# Mutational analysis of a nanobody against a ketosteroid isomerase-related protein

The target was a ketosteroid isomerase-related protein from Alphaproteobacteria.

Target sequence: MTIHEIARAFTAACAEGRDADAQAFWADDVVSVEAMSGPMARAEGREALLAKARWWHENHEIHGVTVEGPWPNGDQFAVKFWMDVTPKGAARMQMDEIGLYTVRDGRIVEERFFYVTE

Starting nanobody, numbered sequentially along the chain: QVQLVESGGGSVQPGGSLRLSCVVSGYISGVTSIGWFRQVPGKGLEWVSGIELRSGTTYYADSVKGRFTISQDNAKNTVYLQMNSLKPEDTAMYYCAAYTKRTGGYGAGFYWGKGTQVTVSS

Structure prediction before any mutation:
Amino acid sequence: MTIHEIARAFTAACAEGRDADAQAFWADDVVSVEAMSGPMARAEGREALLAKARWWHENHEIHGVTVEGPWPNGDQFAVKFWMDVTPKGAARMQMDEIGLYTVRDGRIVEERFFYVTE
Amino acid sequence: QVQLVESGGGSVQPGGSLRLSCVVSGYISGVTSIGWFRQVPGKGLEWVSGIELRSGTTYYADSVKGRFTISQDNAKNTVYLQMNSLKPEDTAMYYCAAYTKRTGGYGAGFYWGKGTQVTVSS
Repeated sequence: MTIHEIARAFTAACAEGRDADAQAFWADDVVSVEAMSGPMARAEGREALLAKARWWHENHEIHGVTVEGPWPNGDQFAVKFWMDVTPKGAARMQMDEIGLYTVRDGRIVEERFFYVTE
Repeated sequence: QVQLVESGGGSVQPGGSLRLSCVVSGYISGVTSIGWFRQVPGKGLEWVSGIELRSGTTYYADSVKGRFTISQDNAKNTVYLQMNSLKPEDTAMYYCAAYTKRTGGYGAGFYWGKGTQVTVSS
């Protein structure tokens, strides 16, 4: 698959809530990097990313997701996420982030997230 | 930017007590909630307790209800976790986390402190 085909398929899966289909693009040694420091700032390997995703869903009630993109460039593509969630022990809030995905050998090898930390 | 500094961890015998502190600095006016999470080696991150700063509403995981109390001191920009009747299974690295109106982020969705270790053993 080309980078454009991967980016479209991944983005569509995210937009439609097809988590397993999106996660199927992860390489075995995929890395996830957050904009903030903390216990989940960096996760390495497919199993770690699955655990992070499970934690996220266990700790947030999702009310809505909007996905924009993809925007391919070279071996990377960007996607913008907007999420309307209620975290455990907190008030309902909205989140915006950009994910930058690096592709190698038809697989996502890095996801890097960008958002305002102020 | 929001910074969080945890303190008050340490070693204690079963049945003992500790009080954790989370001091918040930086863009404090944007912080809406503070939570406590813990991580045991070999296990995932577990939510423990949370407080909504404006309303004062508090929340607890079932595993800590009746033993832990979360509270705030707005004059000191500090959130506390009073931990009583501690058990060996409470042993973990404890992190405080802050939500803000402007917090983005898929993964954590929070600003995080560096953590403070709690060890409960005989």

All structures and effects on binding described here were computed, not measured.

## CDR3 and the neighbouring loops

The first mutant was Y59L+G104F. Binder Y59, in CDR2, had rested against target G89, while G104, in CDR3, had grazed target M95, D96, Y115 and V116. Predicted binding was weaker, and the starting nanobody remained the working design. The mutant could not be placed reliably, so lost packing at 59 could not be distinguished from crowding at 104.

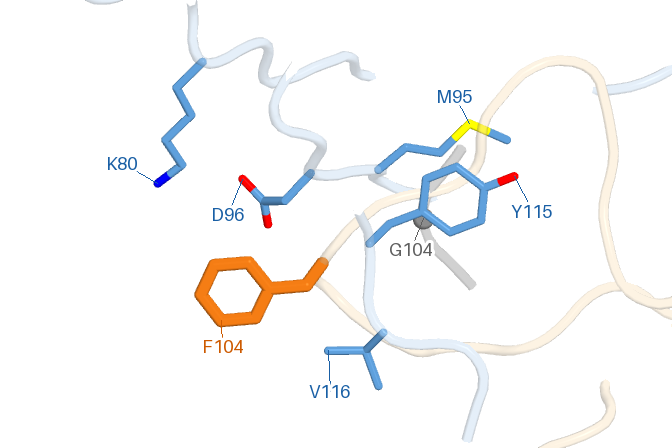
G104F overlaid on the earlier pose near target M95, D96, Y115 and V116, with the old residue gray, the new one orange and target residues blue. Throughout, dashed lines are the polar contacts of just the one model drawn; the text follows the consensus of the predictions, so the two can differ.

Y106G+F110I replaced two CDR3 aromatics. Y106 had contacted target W56, M83, E97 and F113, its backbone hydrogen-bonding to E97, and F110 had brushed target M36 and H60. The modelled interface improved greatly, and both mutations entered the working design. G106 had no persistent contact and I110 only skimmed target M36, so contacts did not explain the gain. A less bulky loop may have settled more easily against the target.

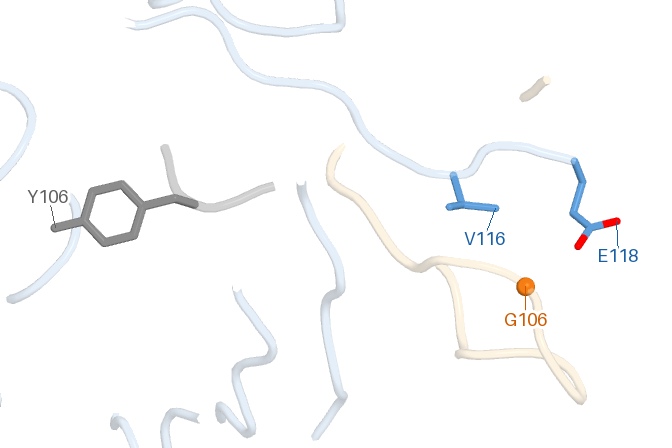
Y106G near target V116 and E118, with the previous binder overlaid on the new pose.

In T100G+G109P, both original CDR3 residues had lightly touched target M93. Predicted binding weakened, and neither mutation was kept. G100 made no lasting contact, and P109 grazed target M36 and W55. Binder G107, A108 and I110 gained contacts with target H60, W55 and T117, respectively, but binder Y111 lost target M36 and binder W112 lost target W55. Altered backbone flexibility probably shifted the loop unfavorably.

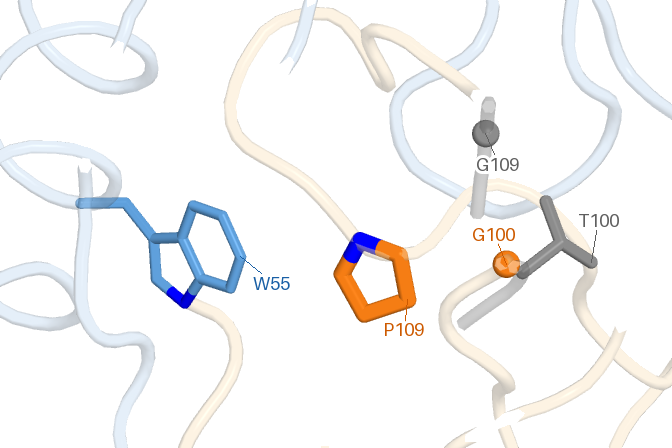
T100G+G109P and target W55, with the previous binder overlaid on the new pose.

Y59D+Y99F changed the tyrosine beside target G89 and a CDR3 tyrosine that had lain against target P87, A90 and M93. The modelled interface deteriorated sharply, and the pair was dropped. No dependable pose emerged. A charge beside this largely nonpolar patch, or loss of the Y99 hydroxyl, may have been responsible.

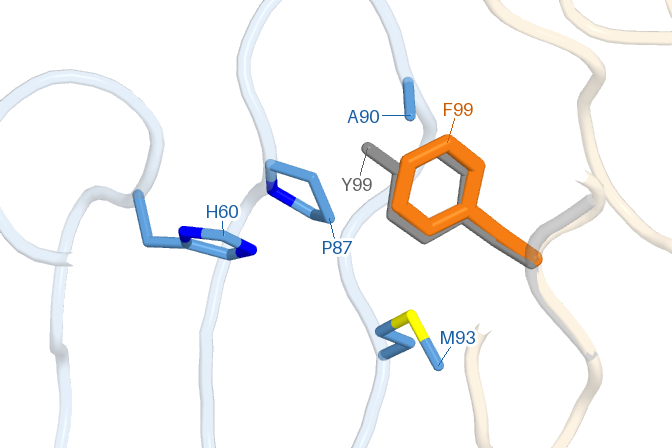
Y99F overlaid on the earlier pose beside target H60, P87, A90 and M93.

I34T+R102Y altered a CDR1 and a CDR3 residue, neither in sustained contact with the target. This mutant had weaker predicted binding and was set aside. T34 just reached target G89, and Y102 found no stable partner, leaving the result unexplained by contacts. Position 34 usually faces a nanobody's core, where threonine may have fitted less well.

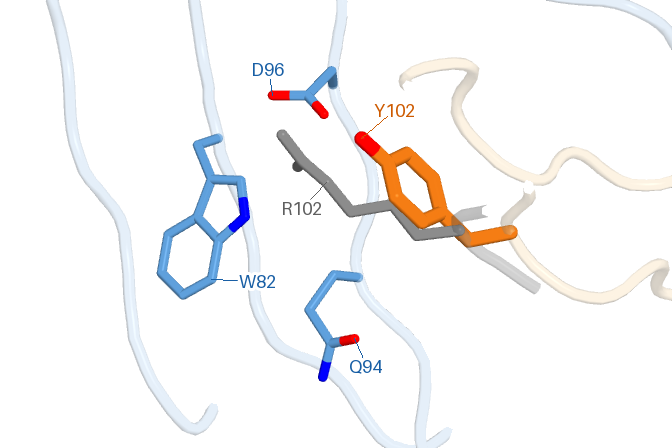
R102Y with target W82, Q94 and D96.

E52F+R102L replaced the same arginine together with CDR2 residue E52, which had leaned on target A91. Predicted binding was much weaker, so the working design stood. The complex was too uncertain to assign contacts, although phenylalanine may have been too large for the space beside target A91.

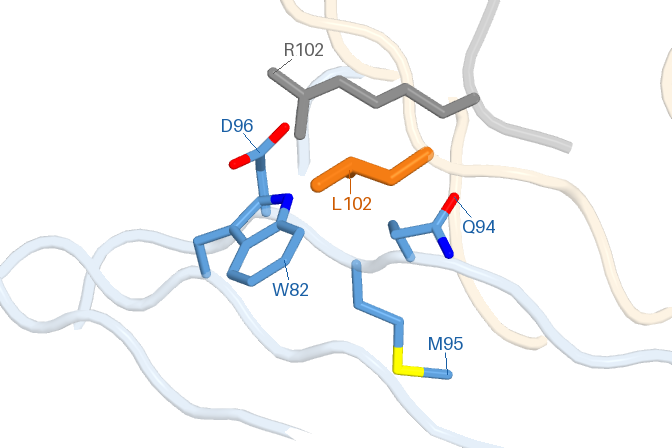
R102L overlaid on the earlier pose near target W82, Q94, M95 and D96.

Y99I+T100N changed adjacent CDR3 residues: Y99 had covered target P87, A90 and M93, and T100 had brushed M93. The modelled interface deteriorated severely, and both mutations were discarded. No reliable placement was found; plausibly, branched isoleucine could not reproduce the fit of tyrosine against this patch.

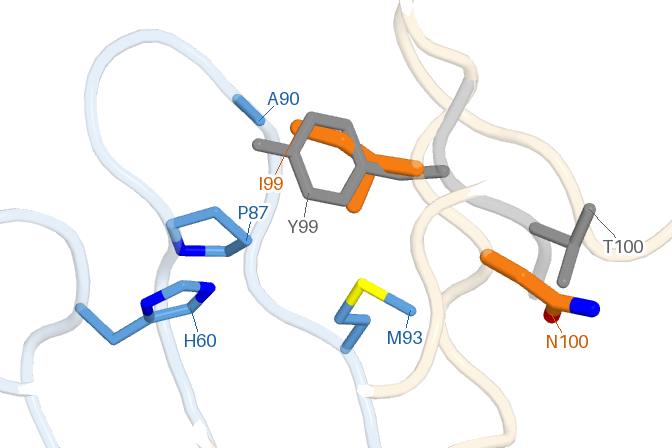
Y99I+T100N overlaid on the earlier pose beside target H60, P87, A90 and M93.

R102Y+Y111E paired the unengaged arginine with a CDR3 tyrosine that had rested on target M36 and T117. Weaker predicted binding left the working design unchanged. Y102 now contacted target E118, but E111 only skimmed target M36 and T117. The new contact may not have offset the loss of aromatic packing at 111.

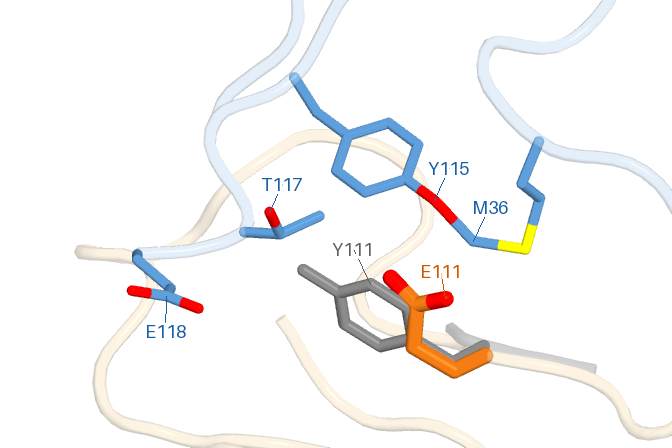
Y111E with target M36, Y115, T117 and E118.

## The target's W55 helix and Q94 strand

E52V+A108L changed the glutamate against target A91 and a CDR3 alanine in marginal contact with target Y115. Predicted binding was stronger, and both mutations were carried forward. V52 contacted target A90 and A91, while L108 reached target E34, M40, K52 and W55. Binder R102 now lay against target Q94, and binder K101 and T103 formed backbone hydrogen bonds with it. Valine plausibly suited the small alanines and leucine the broader hydrophobic surface around W55, but their contributions were not separated.

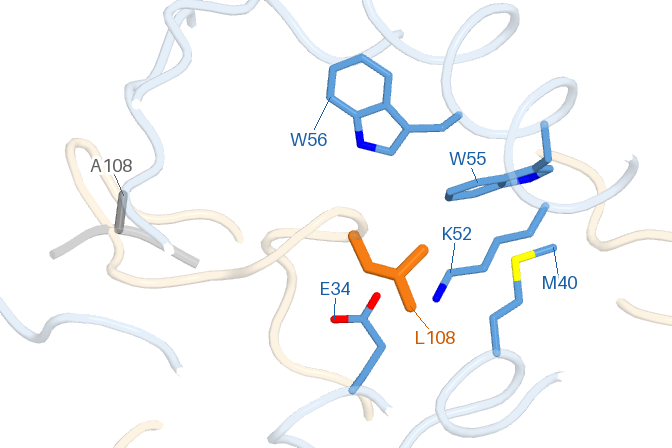
A108L among target E34, M40, K52, W55 and W56, with the previous binder overlaid on the new pose.

In Y99E+G106Y, the outgoing tyrosine had covered target P87, A90 and M93, and the glycine had loosely bordered target E34, M83, M95, E97 and Y115. A large deterioration of the modelled interface ruled the pair out. No trustworthy pose was obtained. Charge on the nonpolar patch and renewed bulk at 106 were both plausible causes.

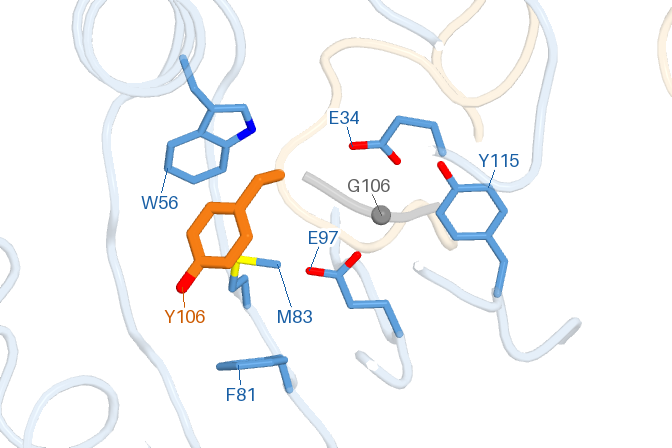
G106Y overlaid on the earlier pose among target E34, W56, F81, M83, E97 and Y115.

S33A+G106F changed that glycine along with CDR1 residue S33, which had touched target A90 and hydrogen-bonded to the backbone of target A91. Predicted binding was far weaker, and the mutant was not retained. A33 kept the packing but lacked the hydroxyl for the bond, and F106 only grazed target E97. Binder K101 and R102 lost their contacts with target Q94, and R102 its salt bridge to target D96, suggesting that CDR3 had loosened from the strand.

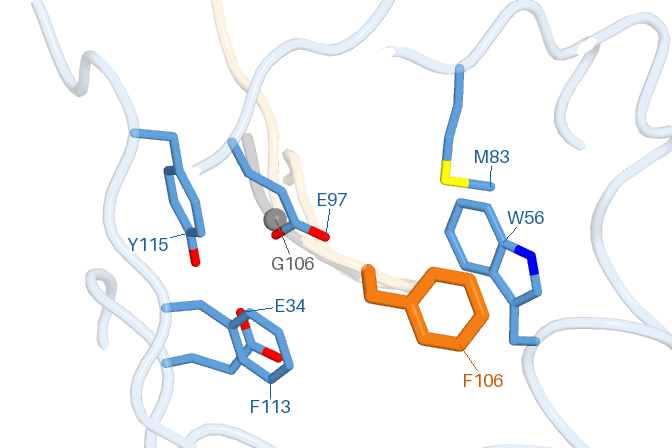
G106F with target E34, W56, M83, E97, F113 and Y115.

G106F+G109P combined the same phenylalanine with a change at G109, which had brushed target M93 and M95. The modelled interface deteriorated, and the working design was kept. F106 nestled among target W56, F81, M83, E97 and F113, and the backbone of binder residues 105 to 107 gained hydrogen bonds. However, binder K101 lost its bond to target Q94, and framework L45 and W47 lost packing with target W55 and a bond to target K88, respectively. Filling this pocket apparently came at the expense of the fit elsewhere.

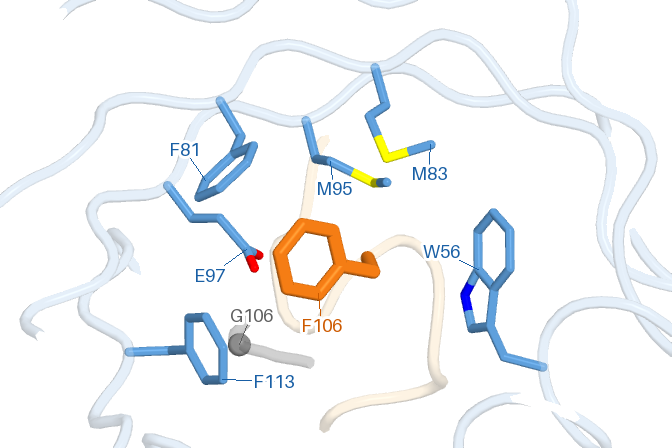
G106F among target W56, F81, M83, E97 and F113, with the previous binder overlaid on the new pose.

K101Y+G105N replaced the lysine whose backbone paired with target Q94 and a glycine lightly touching target M95, D96, E97 and Y115. Predicted binding weakened greatly, and neither mutation was adopted. N105 formed a backbone hydrogen bond with target D96, but Y101 had no lasting contact. Binder R102 left target Q94, and binder T103 lost its backbone bonds to target Q94 and D96. Disrupted strand pairing was the likely cost.

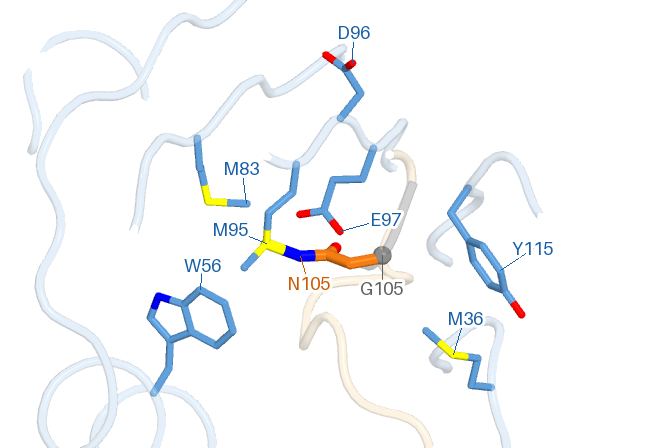
G105N with target M95, D96, E97 and Y115.

In V52F+G104P, the valine had sat against target A90 and A91, and the glycine had skirted target D96, E97, F114, Y115 and V116. The modelled interface deteriorated markedly, and the pair was dropped. The binder's position was uncertain. Phenylalanine may again have crowded the alanines, or proline may have blocked a backbone shape available to glycine.

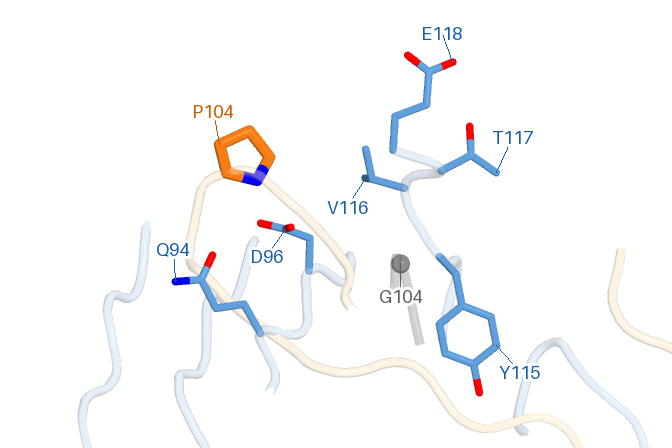
G104P overlaid on the earlier pose near target Q94, D96, Y115 and V116.

## The target loops around M36 and A90

T57S+I110A trimmed a CDR2 threonine with no regular target contact and an isoleucine that had grazed target M36 and W55. The modelled interface improved, and both mutations joined the working design. S57 remained unengaged, and A110 only brushed target M36. Binder L108 gained contact with target W56, while the binder G107 backbone lost its bonds to target W56 and E97. The benefit was probably indirect, perhaps through a resettling of CDR3.

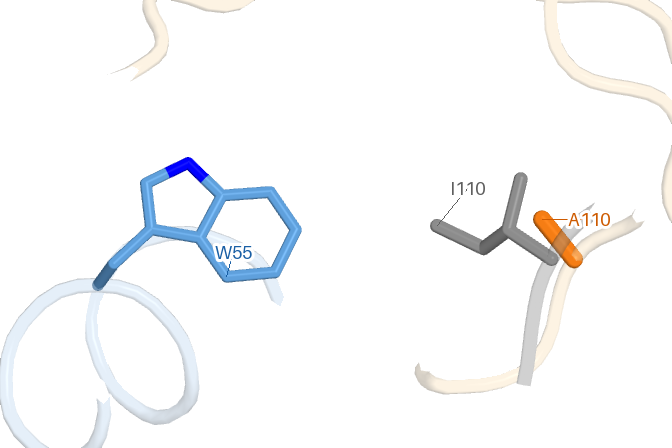
I110A with target W55.

T32F+G106V changed a CDR1 threonine that had just reached target A91 and the glycine whose backbone now hydrogen-bonded to those of target A35 and M36. Much weaker predicted binding excluded this mutant. F32 contacted target A91 and M93, V106 contacted target M83 and E97, and the backbones of binder G105 and V106 bonded to E97. The bonds to target A35 and M36 disappeared, as did those from binder K101 and T103 to target Q94. Added packing seemingly could not replace backbone pairing.

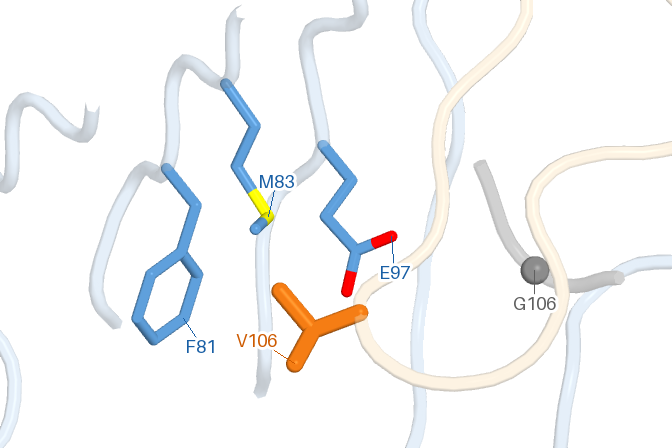
G106V near target F81, M83 and E97, with the previous binder overlaid on the new pose.

S33R+Y59H replaced the serine that engaged target A90 and A91 and the tyrosine resting on target G89. The modelled interface deteriorated greatly, leaving the working design as it was. No credible pose resulted. Arginine may have been too long for the serine's site, and histidine a poor substitute for the larger ring.

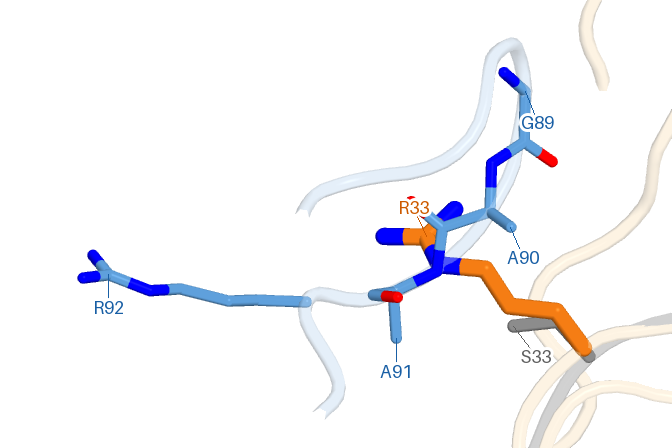
S33R overlaid on the earlier pose beside target G89, A90, A91 and R92.

## The interface as a whole

The best design carried E52V+T57S+Y106G+A108L+F110A, with position 110 reaching alanine by way of isoleucine. Its predicted binding was far stronger than that of the starting nanobody, and its interface was modelled with confidence.

Final sequence: QVQLVESGGGSVQPGGSLRLSCVVSGYISGVTSIGWFRQVPGKGLEWVSGIVLRSGSTYYADSVKGRFTISQDNAKNTVYLQMNSLKPEDTAMYYCAAYTKRTGGGGLGAYWGKGTQVTVSS

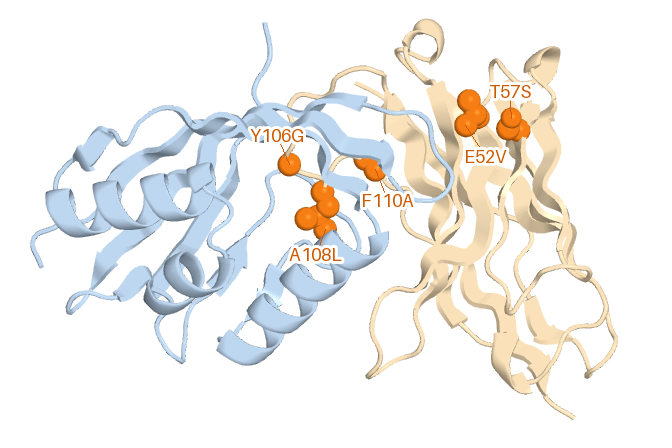
The final complex, with the target pale blue, the binder pale orange and side chains that differ from the start as orange spheres.

Because mutations came in pairs, preferences at single positions remained inferences. The predictions favored a CDR3 that engaged the target through its backbone: binder K101, T103 and G105 along target Q94 and D96, G104 against target V116, and G106 against target A35 and M36. Binder R102 added a salt bridge to target D96. The preferred loop had glycines at 104 to 106, a small residue at 110, and leucine at 108 facing target M40, W55 and W56.

Along target P87 to M93, the models favored binder tyrosines at 59 and 99, a hydrogen-bonding serine at 33 and a compact valine at 52. Binder Y111 covered target M36. Framework F37, L45, Y95 and W112, never varied, supplied hydrophobic contacts around target P39 and W55, while framework W47 met target K88 and G89.

The predictions disfavored mutants that replaced binder S33, Y59, Y99 or R102, put phenylalanine at 52 or proline at 109, or added side chains at 104 to 106. Above all, they argued against gaining local packing at the expense of backbone pairing with the target's Q94 strand.